Design review of a minibinder against a Fromanvirus helix-turn-helix protein

This site on the helix-turn-helix DNA binding domain protein from Fromanvirus posed a twofold chemical problem. A binder had to supply hydrogen-bond partners for the backbone along the edge of a strand, and it had to fit an adjoining surface where hydrophobic side chains lay among polar and charged ones.

Target sequence: MKVEKDVYGGWTIEMVWGDDLQGGPVTLTVRPTDPDNPPRGGISQTVLREINFTEAASSVRTVSSLYEGWEETLRSLSESSRLTDDYLTVLSAVYSDFTSKGGKKPLEHLQEITGKSNAAVKSHLWQATRRGLLARSPGRRSGSLTAKGEGILFELKLDK

Starting minibinder, 66 residues: SREAKMEEMNKVVKRNIPKGVTELQFRFDEDGNLFLDLILNGVTLEFELTYATPEELEAILKALSQ

Here is the predicted structure of the unmutated complex.
Amino acid sequence: MKVEKDVYGGWTIEMVWGDDLQGGPVTLTVRPTDPDNPPRGGISQTVLREINFTEAASSVRTVSSLYEGWEETLRSLSESSRLTDDYLTVLSAVYSDFTSKGGKKPLEHLQEITGKSNAAVKSHLWQATRRGLLARSPGRRSGSLTAKGEGILFELKLDK
Amino acid sequence: SREAKMEEMNKVVKRNIPKGVTELQFRFDEDGNLFLDLILNGVTLEFELTYATPEELEAILKALSQ
């Protein structure tokens, strides 16, 4: 599970947790937000002041809680042939949750739940991105829901 | 003592984050040993620090950020 925070002056603070989200991060990194243009003077005390493990852990637990426990709902929504925003959002949430916890072979995980082919799952995740439900950064393994996607997921949680 | 351990780690961290560091990483291994990696003038340097908890690391970083 990873949290990133961009701070004033062109720095990014990144924290990574292992399996124990309560035990503090296993890695803390401070790096230039743009690796091709590191800020002059290097890392300062102002940047170090922005490091807050409790704040970051709270953010990780909040996001992890919203994305957890959707596998059964995904299975149910997969019984329809319709590619609804609800289905695509829940698919993306299960994908995000699995990858953020270091899960290997995320497409196989989704295939086991949905009963769909590898090609279909890939296509559906791409459609979630096109519909503005899932955000993926180039070169990143995991993604996260957009505000639109998180809104849909939150409404679904209220209806459970 | 725990106080002596924390003061020693504070000195090591202060000494090894000089001006011009463009990236740093603290990481814990499986045994809880704390490492500091940094990039200074395009060169990667790594230091093994004393055994520490994440809470102890946070306390030192807050003390350094005054």

Nothing was tested at the bench, so all structures and binding outcomes here are computational predictions.

In the starting model, the binder's first strand ran alongside the target's, with binder L24, F26 and F28 making backbone hydrogen bonds to target V30, L28 and V26, respectively. The preceding binder loop bonded to target G41 and I43, while the binder's second helix lay against target Q45, R49, I51 and F53. Each round made one replacement in the baseline, the best design up to that point.

Round 1. L24M changed a residue in the binder's first strand that shared backbone hydrogen bonding with target V30 and rested against V30 and I43. The variant was predicted to bind about as tightly as the baseline and was not kept. Methionine preserved those contacts and also reached target L48. A flexible hydrophobic chain apparently served as well as leucine, with no evident benefit from the extra reach.

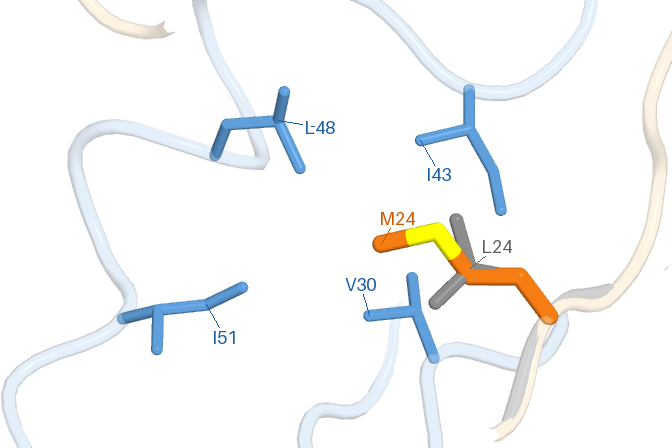
L24M is shown with the old side chain in gray, the new one in orange, and target V30, I43, L48 and I51 in blue. In every panel, a dashed line is a polar contact in that particular model; the text counts only contacts that most of the models share.

Round 2. L24R put a long, positively charged side chain in place of the same leucine, beside target V30 and I43. Predicted binding was far weaker, and the model could not place the binder reliably. The likely cause was the cost of stripping water from a charged group among hydrophobic neighbors. Leucine stayed.

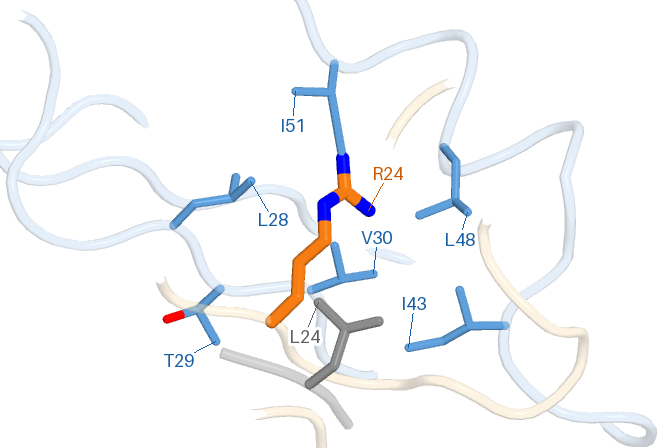
L24R is overlaid on the earlier pose, near target L28, V30, I43, L48 and I51.

Round 3. At the binder's C terminus, Q66E replaced a glutamine that only grazed target Q45 and R49. Expected binding was essentially unchanged, and the baseline stood. Glutamate kept a marginal contact with Q45 and formed no salt bridge with R49, perhaps because the chain end was too mobile to hold a charge pair.

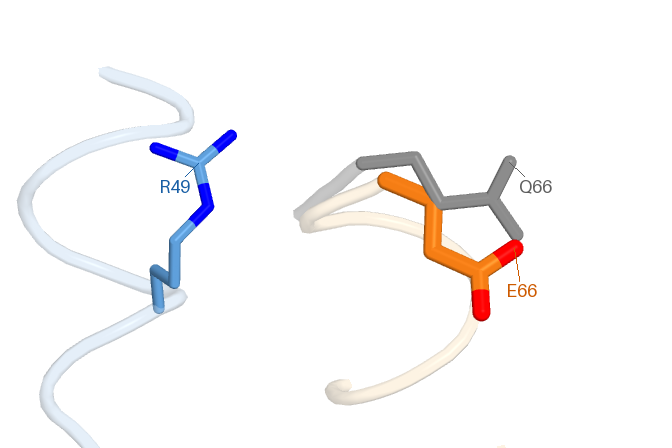
Q66E is shown with target R49.

Round 4. E23L exchanged a first-strand glutamate, which lay against target R31, for leucine. This was expected to be a much weaker binder and was set aside. No dependable bound arrangement emerged. Although no salt bridge had been assigned to the glutamate, its negative charge plausibly complemented the arginine in a way that leucine could not.

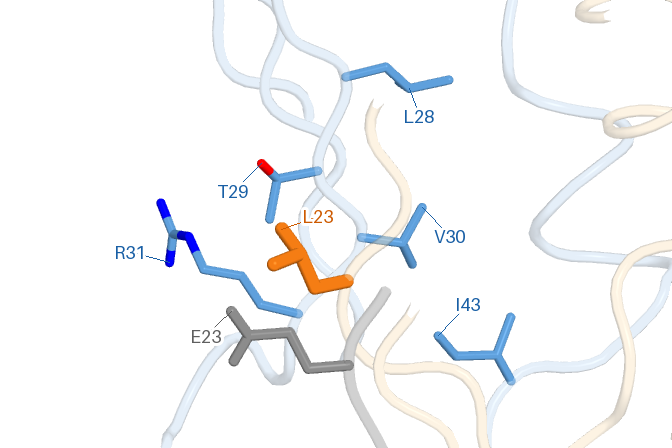
L23 of the E23L variant is laid onto the earlier pose, with target T29, V30 and R31 among its neighbors.

Round 5. L64I altered a residue in the binder's second helix whose backbone was hydrogen-bonded to target Q45. The variant was predicted to bind more weakly, so leucine was retained. The binder's placement became uncertain, leaving no contacts to explain the loss. Isoleucine branches close to the backbone and suits helices less well, which may have unsettled this end of the helix.

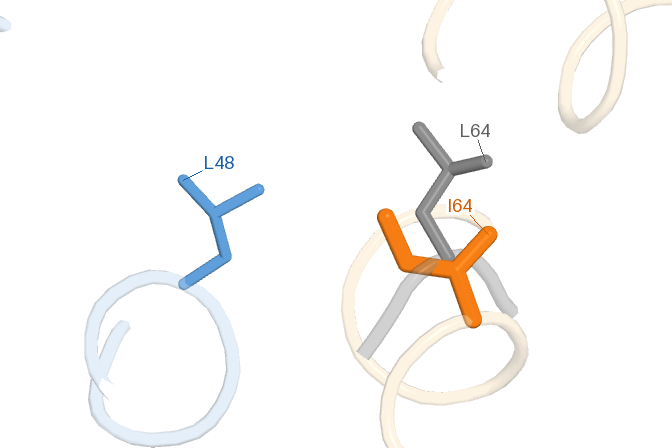
L64I is shown beside target L48.

Round 6. P54M replaced the proline near the start of the second helix, where it touched target G24 and F53. The model predicted no appreciable change in binding, and proline remained. Methionine held both contacts and added target P25. As in round 1, touching another residue did not by itself improve the design.

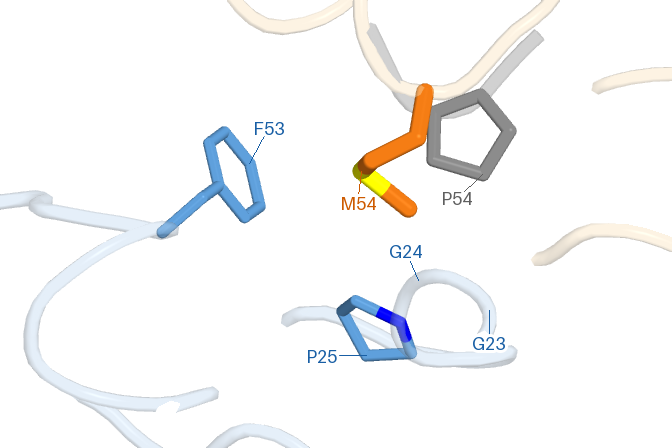
P54M is shown with target G23, G24, P25 and F53.

Round 7. K19E reversed a charge in the binder loop before the first strand, where lysine made only glancing contact with target G41. The variant was expected to bind about as well as the baseline and was not adopted. Glutamate brushed G41 just as lightly, suggesting that the sign of the charge mattered little here.

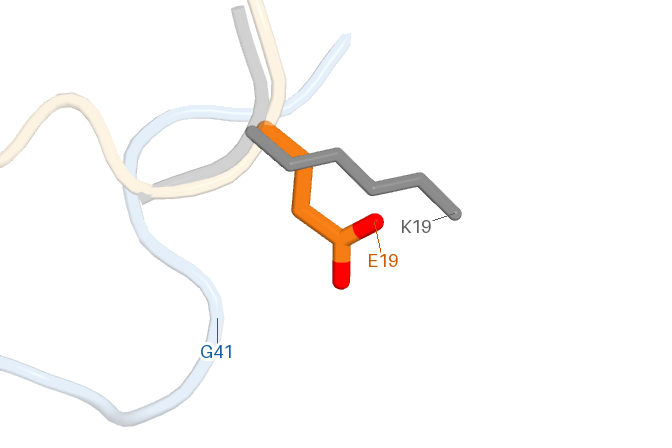
K19E is shown near target G41.

Round 8. L24V shortened the strand side chain that sat against target V30 and I43. The result was expected to be a weaker binder, and the baseline was left alone. The complex could not be modelled with confidence. Valine generally suits strands, so the more likely difficulty was that it fell short of a surface that both leucine and methionine reached.

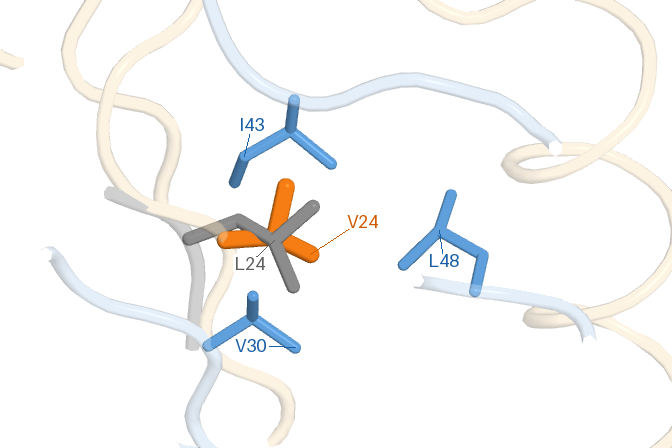
L24V is shown with target V30, I43 and L48.

Round 9. K19G removed the loop side chain at the position that skimmed target G41. This variant was predicted to bind far more weakly and was dropped. It had no well-defined position on the target. Since glutamate had been tolerated, loss of the positive charge was an unlikely explanation; glycine may instead have loosened the loop leading into the pairing strand.

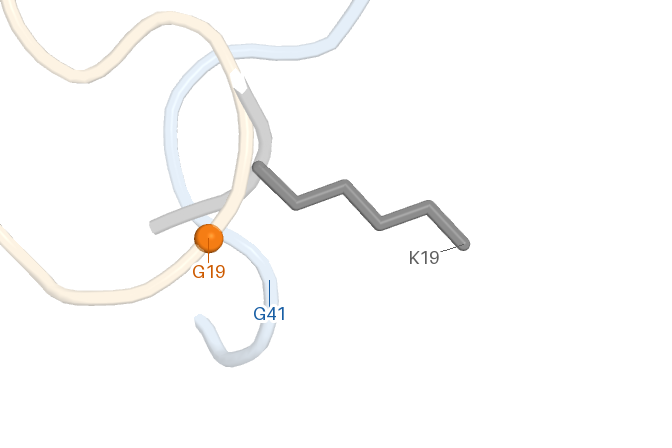
K19G is shown near target G41.

Round 10. F26D put aspartate in the middle of the first strand, where phenylalanine had met target L28 through both backbone bonding and side-chain packing. Predicted binding fell sharply, and phenylalanine stayed. No trustworthy pose was found. Aspartate probably hurt in two ways, by placing a charge against a hydrophobic residue and by being poorly suited to a strand.

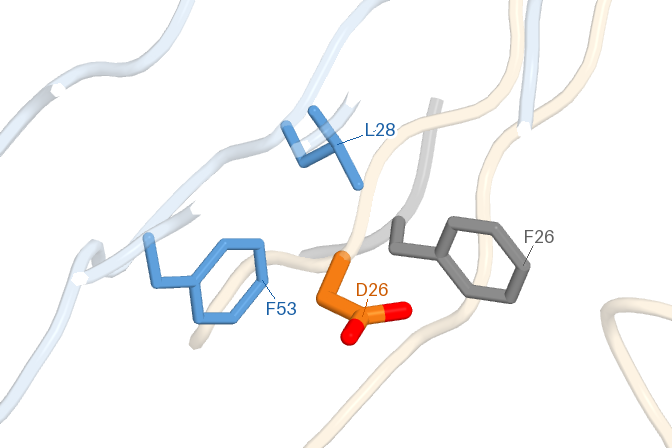
F26D is superimposed on the earlier pose, with target L28 and F53.

Round 11. L24E introduced a negative charge at the leucine that contacted target V30 and I43. A far weaker binder was expected, and the replacement was discarded. The model did not settle on a complex. With both charges strongly disfavored, valine disfavored and methionine tolerated, the position appeared to need a hydrophobic side chain of sufficient length.

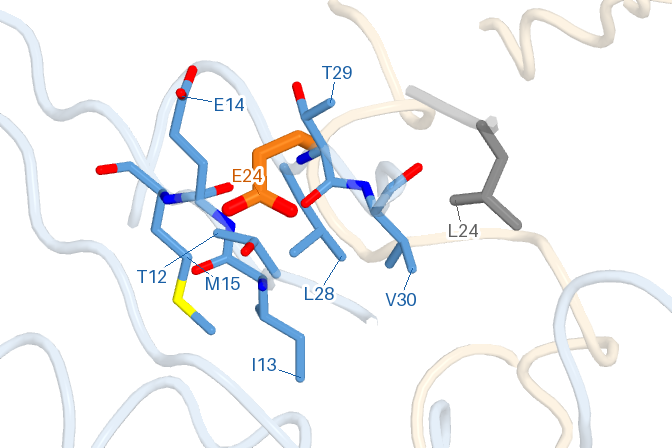
L24E is overlaid on the earlier pose, among target residues including I13, M15, L28 and V30.

Round 12. E23G took away the strand side chain that rested on target R31. The variant was predicted to bind much more weakly, leaving the baseline in place. Its docking was unresolved. Like leucine, glycine gave up any attraction to the arginine, and its flexibility may also have made the strand harder to hold in shape.

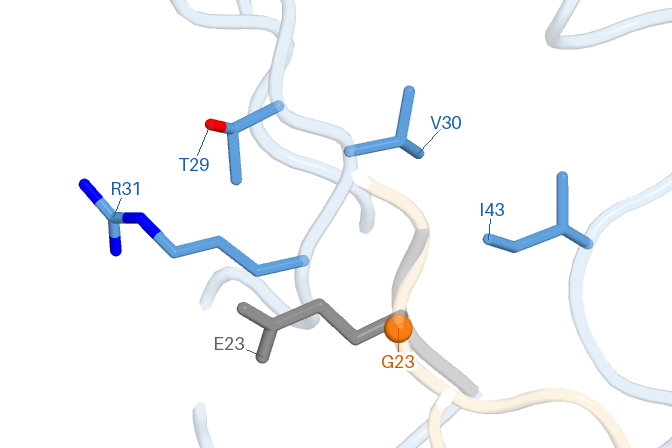
E23G is shown with target T29, V30, R31 and I43.

Round 13. T22V swapped a hydroxyl for a methyl group at the start of the first strand, where threonine leaned on target P38. Despite the similar shape, the variant was expected to be a much weaker binder and was not kept. There was no reliable structure to show why. The hydroxyl may have helped organize the junction of loop and strand, or favored contact with water.

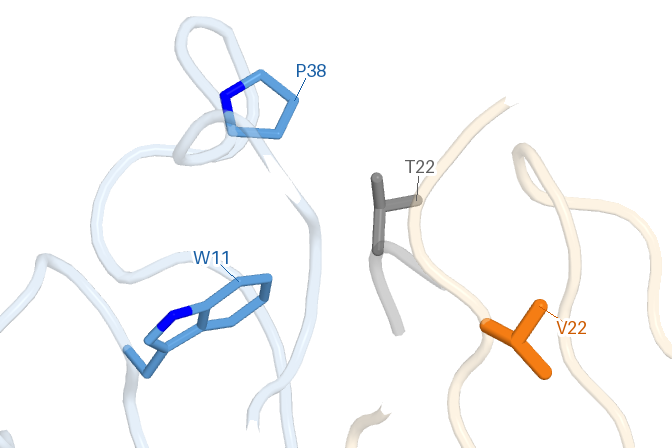
T22V is laid onto the earlier pose, beside target W11 and P38.

Round 14. N10L replaced an asparagine in the binder's first helix that had no consistent contact with the target. The variant was predicted to bind far more tightly and became the baseline. Leucine made no consistent target contact either, but binder L61 gained packing against target F53, and the backbone of binder Q66 bonded to target Q45. Meanwhile, binder G20 lost its bond to target G41, and binder T22 and L24 lost their packing against target P38 and V30, respectively. These exchanges did not explain so large a gain. Leucine favors helices more than asparagine does and may have stabilized the binder's own fold.

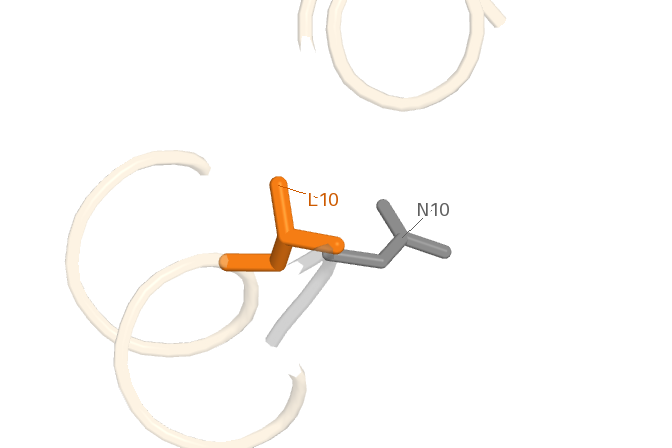
N10L is shown with no target residue close enough to be drawn.

Round 15. On the baseline carrying N10L, V21M lengthened a loop residue whose backbone was hydrogen-bonded to that of target I43. This was expected to be a stronger binder, and it was carried forward. Methionine kept the bond and added side-chain packing against I43. The binder also shifted: its R2 settled against target G23 and V26 and bonded to the backbone of G24. In the second helix, binder L57 and E58 stopped packing against target F53, and binder L61 left target I51. The new hydrophobic contact probably helped, though its effect could not be separated from the shift.

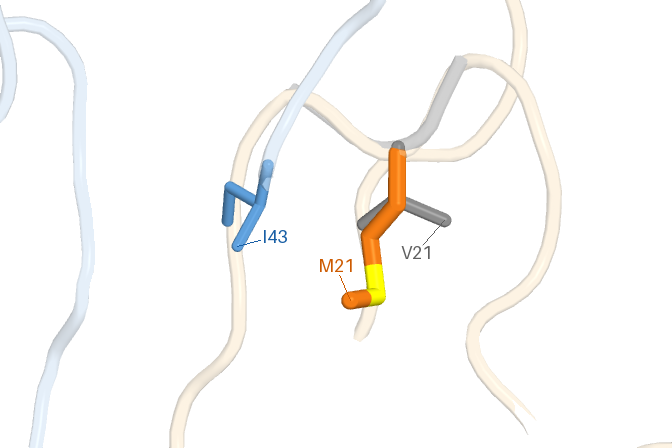
V21M is shown beside target I43.

Round 16. With N10L and V21M in place, F26M exchanged the aromatic ring lying against target L28 for a flexible chain. The variant was predicted to bind more weakly and was not retained. Backbone bonding to L28 survived, but the side-chain packing did not. The pose moved, taking binder R2 away from target G23, G24 and V26, while binder R27, E58 and L61 met target T27, F53 and L28, respectively. Together with F26D, this suggested that the ring's bulk and shape mattered as well as its hydrophobicity.

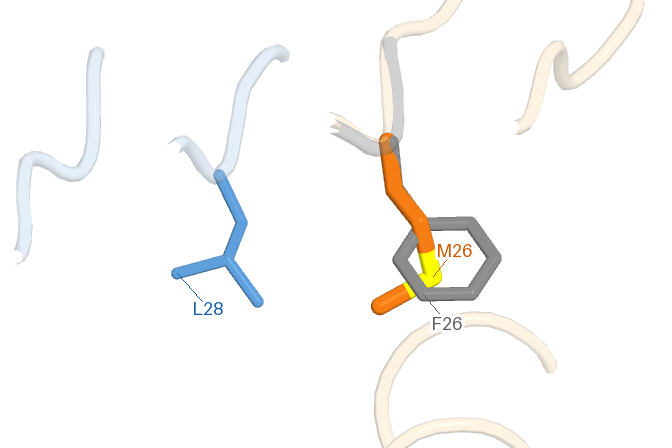
F26M is shown with target L28.

Round 17. L10Y replaced the first-helix leucine, which in the current baseline nestled against target I51 and F53. Binding was predicted to be far weaker, so leucine stayed. Tyrosine found no lasting target contact, and the binder moved. Its R2 lost target G23, G24 and V26, while its L24 gained target I43 and its P54 gained target G24 and F53. The larger, polar-tipped ring probably could not fit where leucine had.

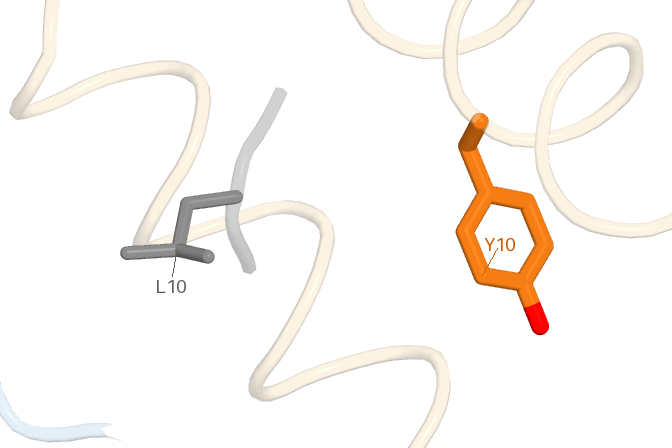
L10Y is shown with the old binder laid onto the new pose and no target residue near enough to draw.

Round 18. E23F put an aromatic ring in place of the strand glutamate, which now touched target T29 as well as R31. The variant was expected to be a far weaker binder and was rejected. No credible bound pose remained. Leucine, glycine and phenylalanine differ widely in size yet fared alike, pointing to glutamate's charge or polarity as the likely requirement.

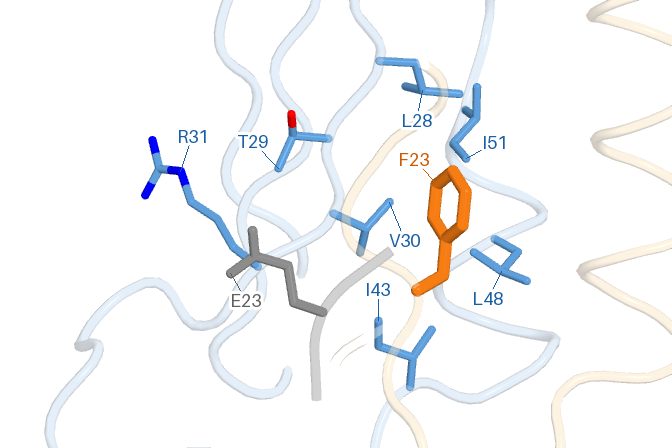
E23F is overlaid on the earlier pose, with target residues including T29, V30 and R31.

Round 19. E7I replaced a first-helix glutamate that lay against target F53. Predicted binding stayed about level, and the baseline was unchanged. Isoleucine also touched F53, and binder E3 picked up a contact with target G24. The nonpolar stem of glutamate may already have supplied what packing this position could offer.

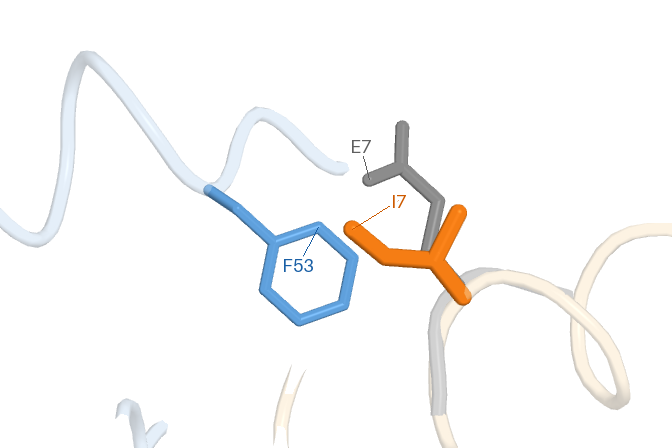
E7I is shown beside target F53.

The best design came from round 15 and carried N10L and V21M. It was predicted to bind far more tightly than the starting design, and its interface was modelled with confidence.

Final sequence: SREAKMEEMLKVVKRNIPKGMTELQFRFDEDGNLFLDLILNGVTLEFELTYATPEELEAILKALSQ

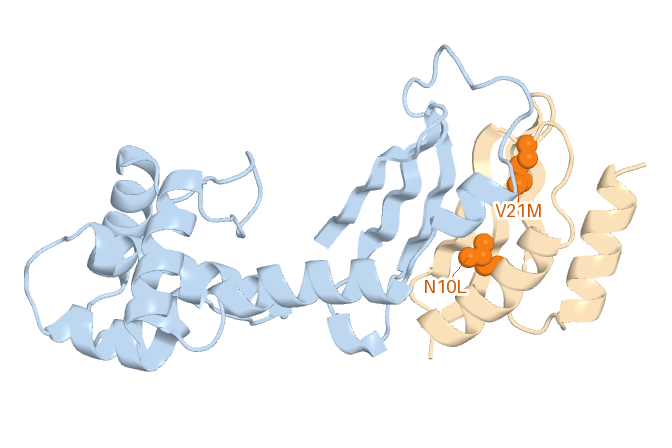
The whole final complex is shown with the target in pale blue, the binder in pale orange, and the N10L and V21M side chains as orange spheres.

Overall, the predictions favored a binder that paired a strand with target V26, L28 and V30 and covered their side chains. Binder position 24 needed a hydrophobic chain with the reach of leucine or methionine, position 26 did best with phenylalanine, and the untested F28 covered target V26. The intervening and flanking positions were polar: binder E23 faced target T29 and R31, binder Q25 bonded to T29, and binder T22 sat beside target P38.

Beyond the strand, the predictions favored methionine at binder position 21, against target I43, and leucine at position 10, against target I51 and F53. In the final model the first helix carried much of the interface. Binder E3, M6 and E7 also met target F53, binder K14 and the nearby loop residue I17 reached target Q45 and L48, and binder R2 formed a salt bridge with target D20. Of these supporting residues, only E7 was varied.

The changes to avoid, on these predictions, were charge or a shorter chain at binder position 24, loss of the ring at 26, nonpolar substitutes for T22 or E23, glycine at 19 or 23, tyrosine at 10 and isoleucine at 64. The charge changes tried at positions 7, 19 and 66 made little predicted difference.